Researcher: A tyrosine stands out on one of the strands of our target, a DUF1801 domain-containing protein from Xanthomonadaceae. We have a nanobody to set against it, with both chains numbered sequentially.

The target is MKTPRQSAATTNSTAAETQPNLFAALRSLMIPYRSRLDVVHDEDDHFYANCRHLDAKGKAQFFGAVKVSGRKHVVHFMPVYDFPELLSDISPALKKRMQGKSCFNFDALDPALLQELQHLVEQGVARYENAGKL

The starting nanobody is QVQLVESGGGLVRPGGSLRLSCAASGSTIRIYSFGWYRQAPGKQRELVARITSSGRTYYADSVKGRFTISRDNAKNAVYLQMNSLKPEDTAVYYCNAEPPYDEDAEYWGQGTQVTVSS

Predicted structure:
């Protein structure tokens, strides 16, 4: 009655990328606003969105992005470029992660920095709303 | 790298219509915004219409209600339907592909002539 069956294939999947929770955590900073954005990329290693606002020449206003580059995760958040006073009270630890005027580099999940960056994103969104860009 | 080739220009009487096409090759156009620009002799190039990667559109006041920009990502093409043409629409029309903000290149076609004359 019993038919022996050998499993001819391993059922183990290939190992998942070691950083998917960092990207997802950084992406989650922008997702609450997704319905008010024009999302250009939303892939496993790249999130990119413009504001729905068009400038006087009809060009879309960049809002922000999260991109994986090797082990580095780059968060690009345009409101702090347009309103640099938003950066005046950020912690030294978050400031150390900045590159240029609007990018933040991460290589590991840091809940305290993520929470601080979340607050900064909320402030940047509020400023863009007041400026008519969201 | 994206290459753009415009077509569909020509001579048309006032009140007539033309449909310009911008064929893209070398890469998918899905992530690009596109603009149609025009330039009359001795004038600066001016934006006529723009379409974002998500399909939102913008028109210069001088063409609003008469021109329609569209895109077909499956055919890798962008179009400009021009209705109710006027002599002041006479120009060379250029297709422009604008990269996402952090990309370093935009692309232009060679242009196609539109002449509106009675």
């Amino acid at each position: 009655m019993k038919t022996p069956r050998q499993s001819a294939a391993t059922t183990n999947s290939t190992a998942a990328e070691t950083q998917p929770n960092l990207f997802a955590a950084l992406r989650s900073l922008m997702i609450p606003y997704r319905s008010r954005l024009d999302v250009v990329h939303d892939e496993d290693d790249h999130f990119y969105a413009n504001c729905r606002h068009l400038d006087a020449k009809g060009k879309a206003q960049f809002f922000g992005a999260v991109k994986v580059s090797g082990r580095k995760h780059v968060v690009h958040f345009m409101p702090v470029y347009d309103f640099p006073e938003l950066l005046s009270d950020i912690s030294p630890a978050l400031k150390k992660r900045m590159q240029g005027k609007s990018c933040f580099n991460f290589d590991a999940l840091d809940p305290a920095l993520l929470q601080e960056l979340q607050h900064l994103v909320e402030q940047g969104v509020a400023r863009y709303e007041n400026a008519g860009k969201l | 790298q994206v290459q753009l080739v415009e077509s569909g220009g020509g001579l048309v009487r006032p009140g007539g219509s033309l449909r310009l096409s911008c064929a893209a090759s070398g890469s998918t156009i899905r992530i690009y915004s596109f603009g149609w620009y025009r330039q009359a002799p001795g004038k600066q190039r001016e934006l006529v219409a723009r379409i974002t990667s998500s399909g939102r559109t913008y028109y210069a006041d001088s063409v609003k209600g008469r021109f329609t920009i569209s895109r077909d990502n499956a055919k890798n093409a962008v179009y400009l339907q021009m209705n109710s043409l006027k002599p002041e629409d006479t120009a060379v029309y250029y297709c422009n592909a604008e990269p996402p903000y952090d990309e370093d290149a935009e692309y232009w076609g060679q242009g196609t002539q539109v002449t509106v004359s009675s």

Modeller: Every structure and outcome here is a computed prediction, untested by experiment. The starting nanobody has no dependable pose on the target.

Researcher: Could the binder mutation R56→G, in CDR2, weaken the interaction?

Modeller: Yes, it likely does. Glycine removes a long, positive side chain, but neither version settles into a pose, so contacts cannot explain the drop.

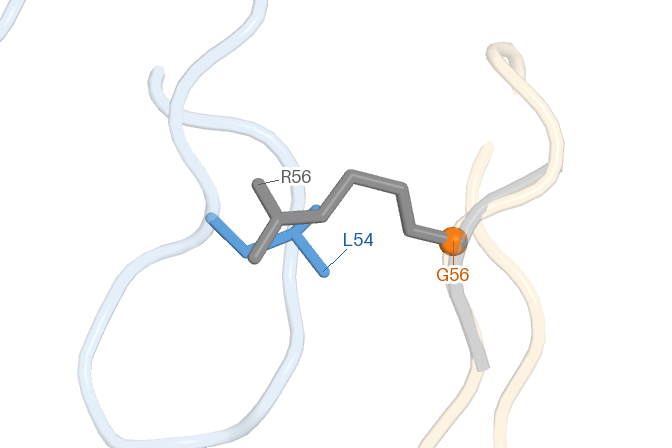
R56→G near target L54, with the old binder laid onto the new pose, the old side chain gray, the new residue orange and the target blue. Here and below, any dashes link polar atoms that lie close in one sampled model; only those that persist from model to model count as bonds in the text.

Researcher: How would the binder fare with Y58→Q + D102→A?

Modeller: Likely worse than the start. CDR2 loses a ring and CDR3 a negative charge. The pose stays uncertain, and neither mutation can be blamed alone.

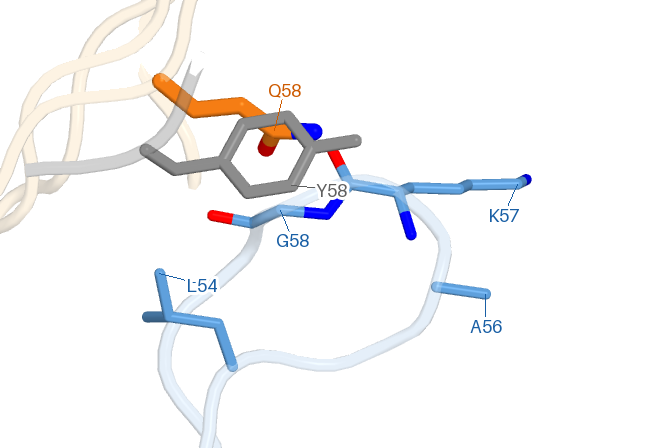
Y58→Q with target L54, A56, K57 and G58.

Researcher: Would swapping in R56→Y improve our hit?

Modeller: No, it is a predicted setback. Like glycine, the ring leaves the binder without a reliable placement, so there are no contacts to interpret.

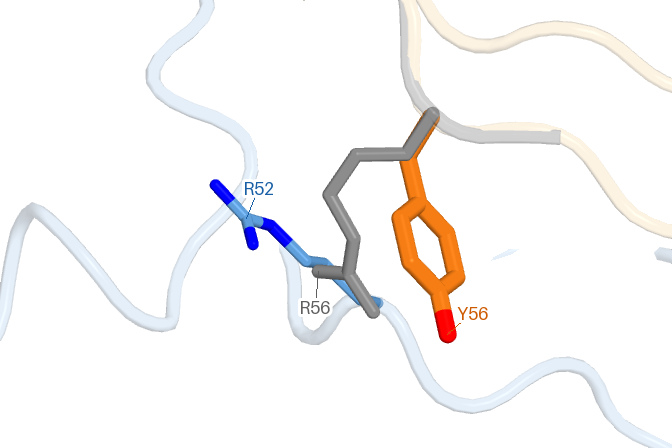
R56→Y near target R52, with the old binder laid onto the new pose.

Researcher: Could S53→F, in CDR2, weaken the interaction?

Modeller: Yes, that is the prediction. A small polar residue becomes bulky and hydrophobic, yet no clear pose emerges to show why it does worse. We keep the start.

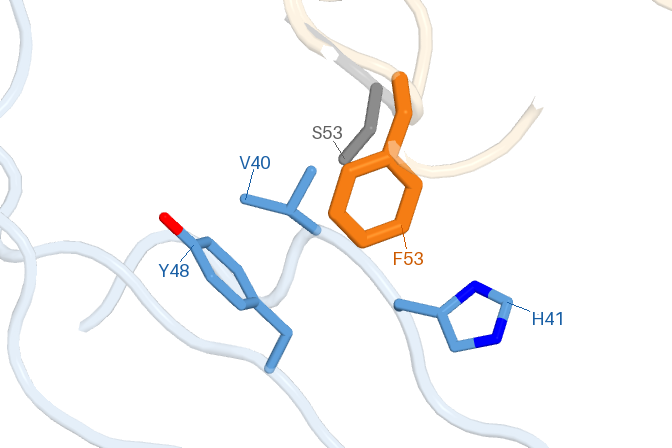
S53→F near target V40, H41 and Y48, with the old binder laid onto the new pose.

Researcher: Were the binder to carry D102→Y, how would it fare?

Modeller: Likely far better, and a definite pose appears. The CDR3 tyrosine hydrogen-bonds to target H46 and rests against target Y48, K67 and H76. These strand residues probably suit a broad ring with a polar tip better than a short carboxylate. This becomes the best design so far.

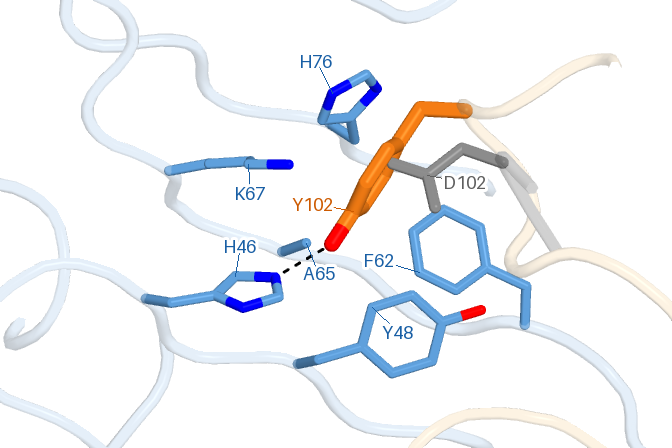
D102→Y with target H46, Y48, F62, A65, K67 and H76.

Researcher: Would adding Y58→V improve on that?

Modeller: No, a large setback is predicted. Binder Y58 lies against K57 and G58 in a target loop, and with valine the pose becomes unreliable. Glycine leaves the loop's backbone exposed, which a flat ring may cover better than a short, branched side chain.

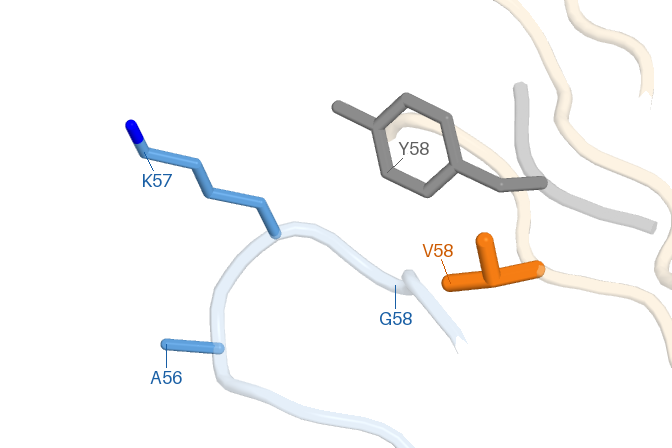
Y58→V with target A56, K57 and G58.

Researcher: Could Y58→E + E103→Y weaken the interaction?

Modeller: Yes, likely by a lot, with no trustworthy pose left. Binder E103, in CDR3, only grazes target K67 beforehand, while Y58 covers the target loop. The loop's lysines might seem to invite glutamate, but this pair shows no benefit. Losing the ring could explain it, though either mutation may contribute.

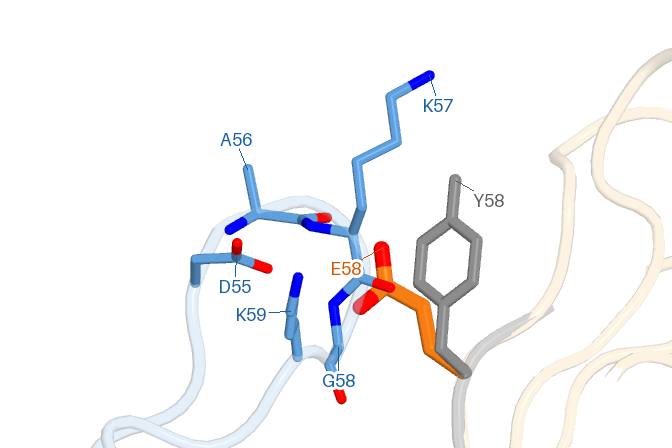
Y58→E with target D55, A56, K57, G58 and K59, the variant laid onto the earlier design's pose.

Researcher: How would R50→W + Y58→K compare with the best design so far?

Modeller: Likely far worse, and the pose is lost. Binder R50, in CDR2, hydrogen-bonds to the backbone of target K57 and leans on target K59. The pair replaces both that arginine and the ring at 58, and adds a lysine near a lysine-rich loop. Any of these could hurt.

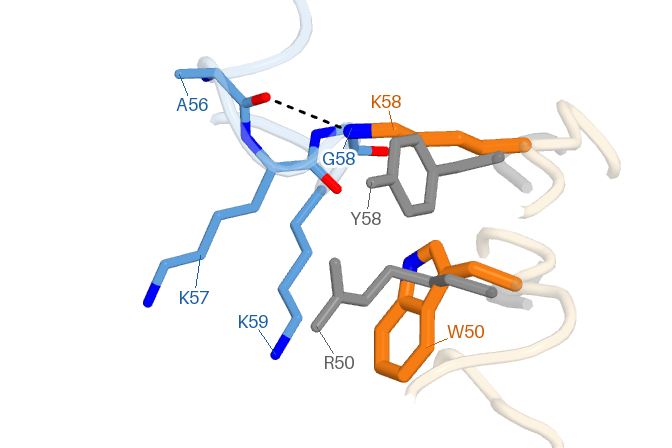
Y58→K + R50→W with target A56, K57, G58 and K59.

Researcher: Would Y101→L, in CDR3, be an improvement?

Modeller: No, it is a large predicted setback. Binder Y101 contacts target F62 and M78, and its backbone hydrogen-bonds to target Y48. Leucine keeps that backbone and is hydrophobic, yet the placement becomes uncertain, so hydrophobicity alone seems insufficient.

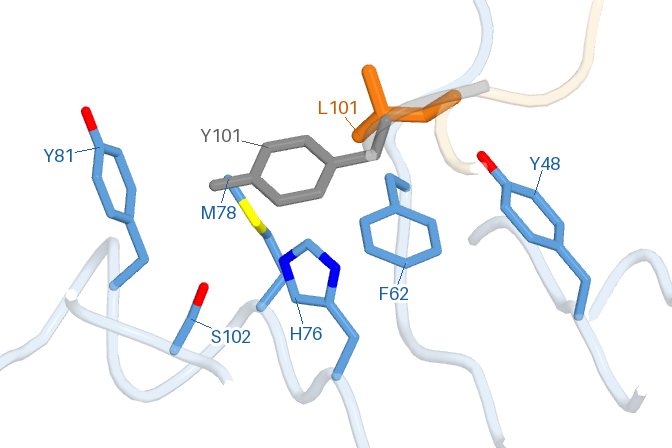
Y101→L with target Y48, F62, H76, M78, Y81 and S102.

Researcher: Could Y58→W + Y101→P weaken the interaction?

Modeller: Unlikely; it should strengthen it, and both mutations carry forward. Binder W58 still covers target K57 and G58 and adds a hydrogen bond to the backbone of target A56. Binder P101 keeps target F62 but gives up M78 and the bond to Y48.

Elsewhere, binder Y102 trades target K67 for F62, binder E103 forms a salt bridge with K67, and binder I31 leaves target V40. The larger ring may fit the loop better, and proline may steady CDR3, but this step cannot separate them.

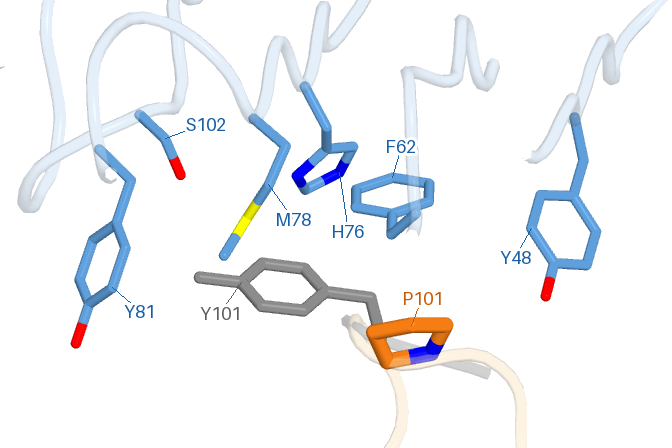
Y101→P with target Y48, F62, H76, M78, Y81 and S102.

Researcher: Were we to add S53→P, how would the binder fare?

Modeller: Likely better, so it stays. Serine and proline both sit against target V40, where a compact nonpolar ring may fit well while stiffening CDR2. Binder P101 reaches target M78, but Y102 loses its bond to target H46 and its contact with A65, and E103 loses its salt bridge. The contacts alone do not explain the gain.

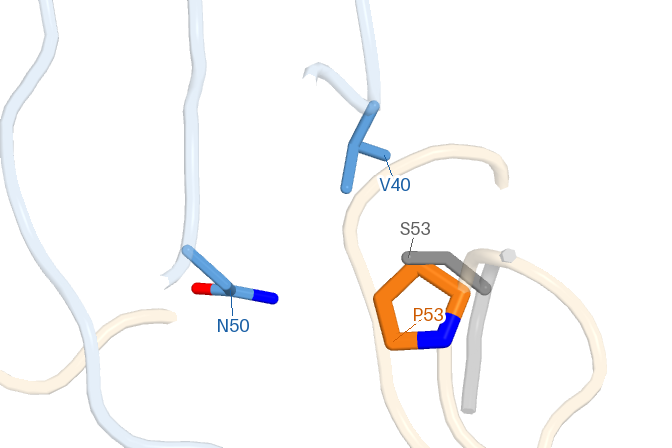
S53→P with target V40 and N50.

Researcher: Would swapping in S54→V improve our hit?

Modeller: Yes, a predicted improvement, and we keep it. This CDR2 serine hydrogen-bonds to target D38, whereas valine nestles against D38 and V40. Nonpolar contact here may be worth more than that bond.

Binder W58 also gains contact with target A56, and Y102 recovers its bond to target H46. However, binder P101 leaves target M78, and binder R56 loses a hydrogen bond to the backbone of target R52 and sits near its like charge.

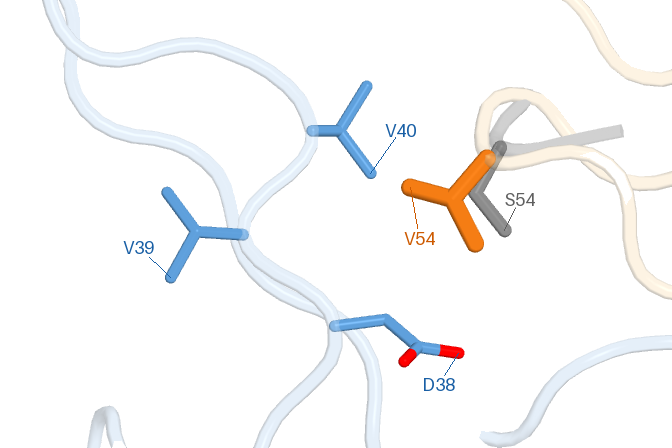
S54→V with target D38, V39 and V40.

Researcher: Could R56→L + P101→T weaken the interaction?

Modeller: Yes, likely severely, leaving no dependable pose. Binder R56 lies along target R52 and forms a salt bridge with target D38, while binder P101 touches target F62. Leucine removes the like-charge pairing but also the bridge, and threonine may loosen CDR3. Either could be responsible.

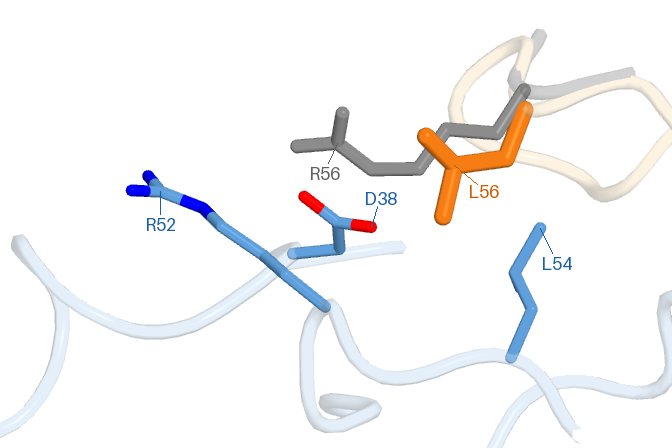
R56→L with target D38, R52 and L54, the variant laid onto the earlier design's pose.

Researcher: How would T57→N compare with the best design so far?

Modeller: Likely on par. Both residues at this CDR2 position merely brush target L54, so a polar swap probably has little to act on. Threonine stays.

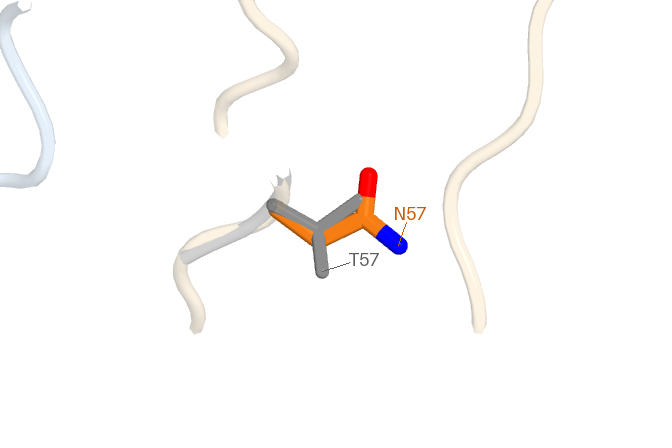
T57→N, with no target residue close enough to be drawn.

Researcher: Would P100→G, in CDR3, improve our hit?

Modeller: No, it is predicted to be a lateral change, so proline stays. Binder P100 rests on target Y48, while glycine makes no lasting contact. Binder Y102 also loses target Y48, I31 loses target H41, and W58 loses target A56.

In exchange, binder R30 contacts target H41 and forms a salt bridge with target E43, and binder R56 regains its bond to the backbone of target R52. These shifts may cancel out.

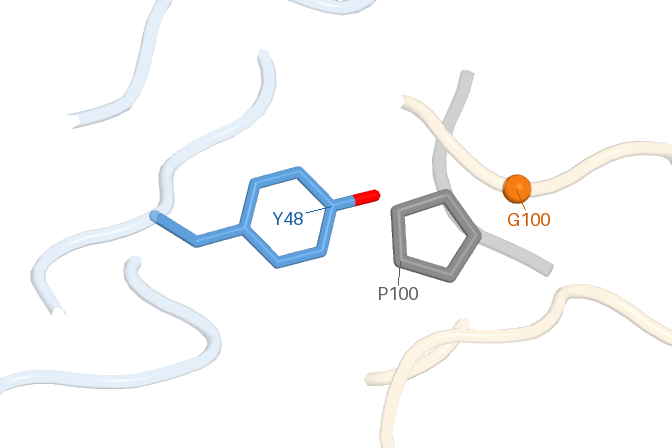
P100→G with target Y48.

Researcher: Which design is best overall?

Modeller: The one carrying S53→P + S54→V + Y58→W + Y101→P + D102→Y. It is predicted to be far better than the start, with a confidently modelled interface.

Its sequence is QVQLVESGGGLVRPGGSLRLSCAASGSTIRIYSFGWYRQAPGKQRELVARITPVGRTWYADSVKGRFTISRDNAKNAVYLQMNSLKPEDTAVYYCNAEPPPYEDAEYWGQGTQVTVSS

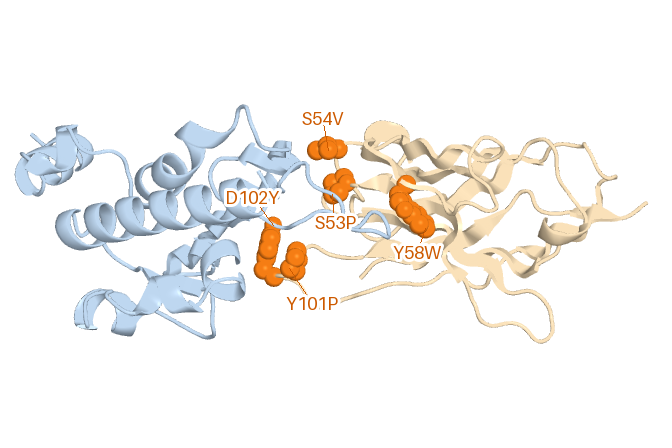
The final complex, with the target pale blue, the binder pale orange and the side chains that differ from the start as orange spheres.

Researcher: What does this target want from a binder?

Modeller: The predictions favor aromatic side chains in two places. Tyrosine at binder 102 lies among target H46, Y48, F62, A65 and H76, bonding to H46. A broad ring at binder 58 covers the target loop from A56 to G58, with binder R50 bonding to the loop's backbone.

They also favor compact nonpolar residues, binder P53 and V54, over target V40, joined by I31 from CDR1. Binder R56 and E103 supply opposite charges for target D38 and K67, though no step isolates those bridges. Proline at binder 101 suits target F62, at least in combination with W58.

The predictions argue against valine at binder 58 and leucine at 101, and every variant replacing R50 or R56, or putting a polar nonaromatic residue at 58, fares worse, often with a second mutation present. Binder positions 57 and 100 look more forgiving.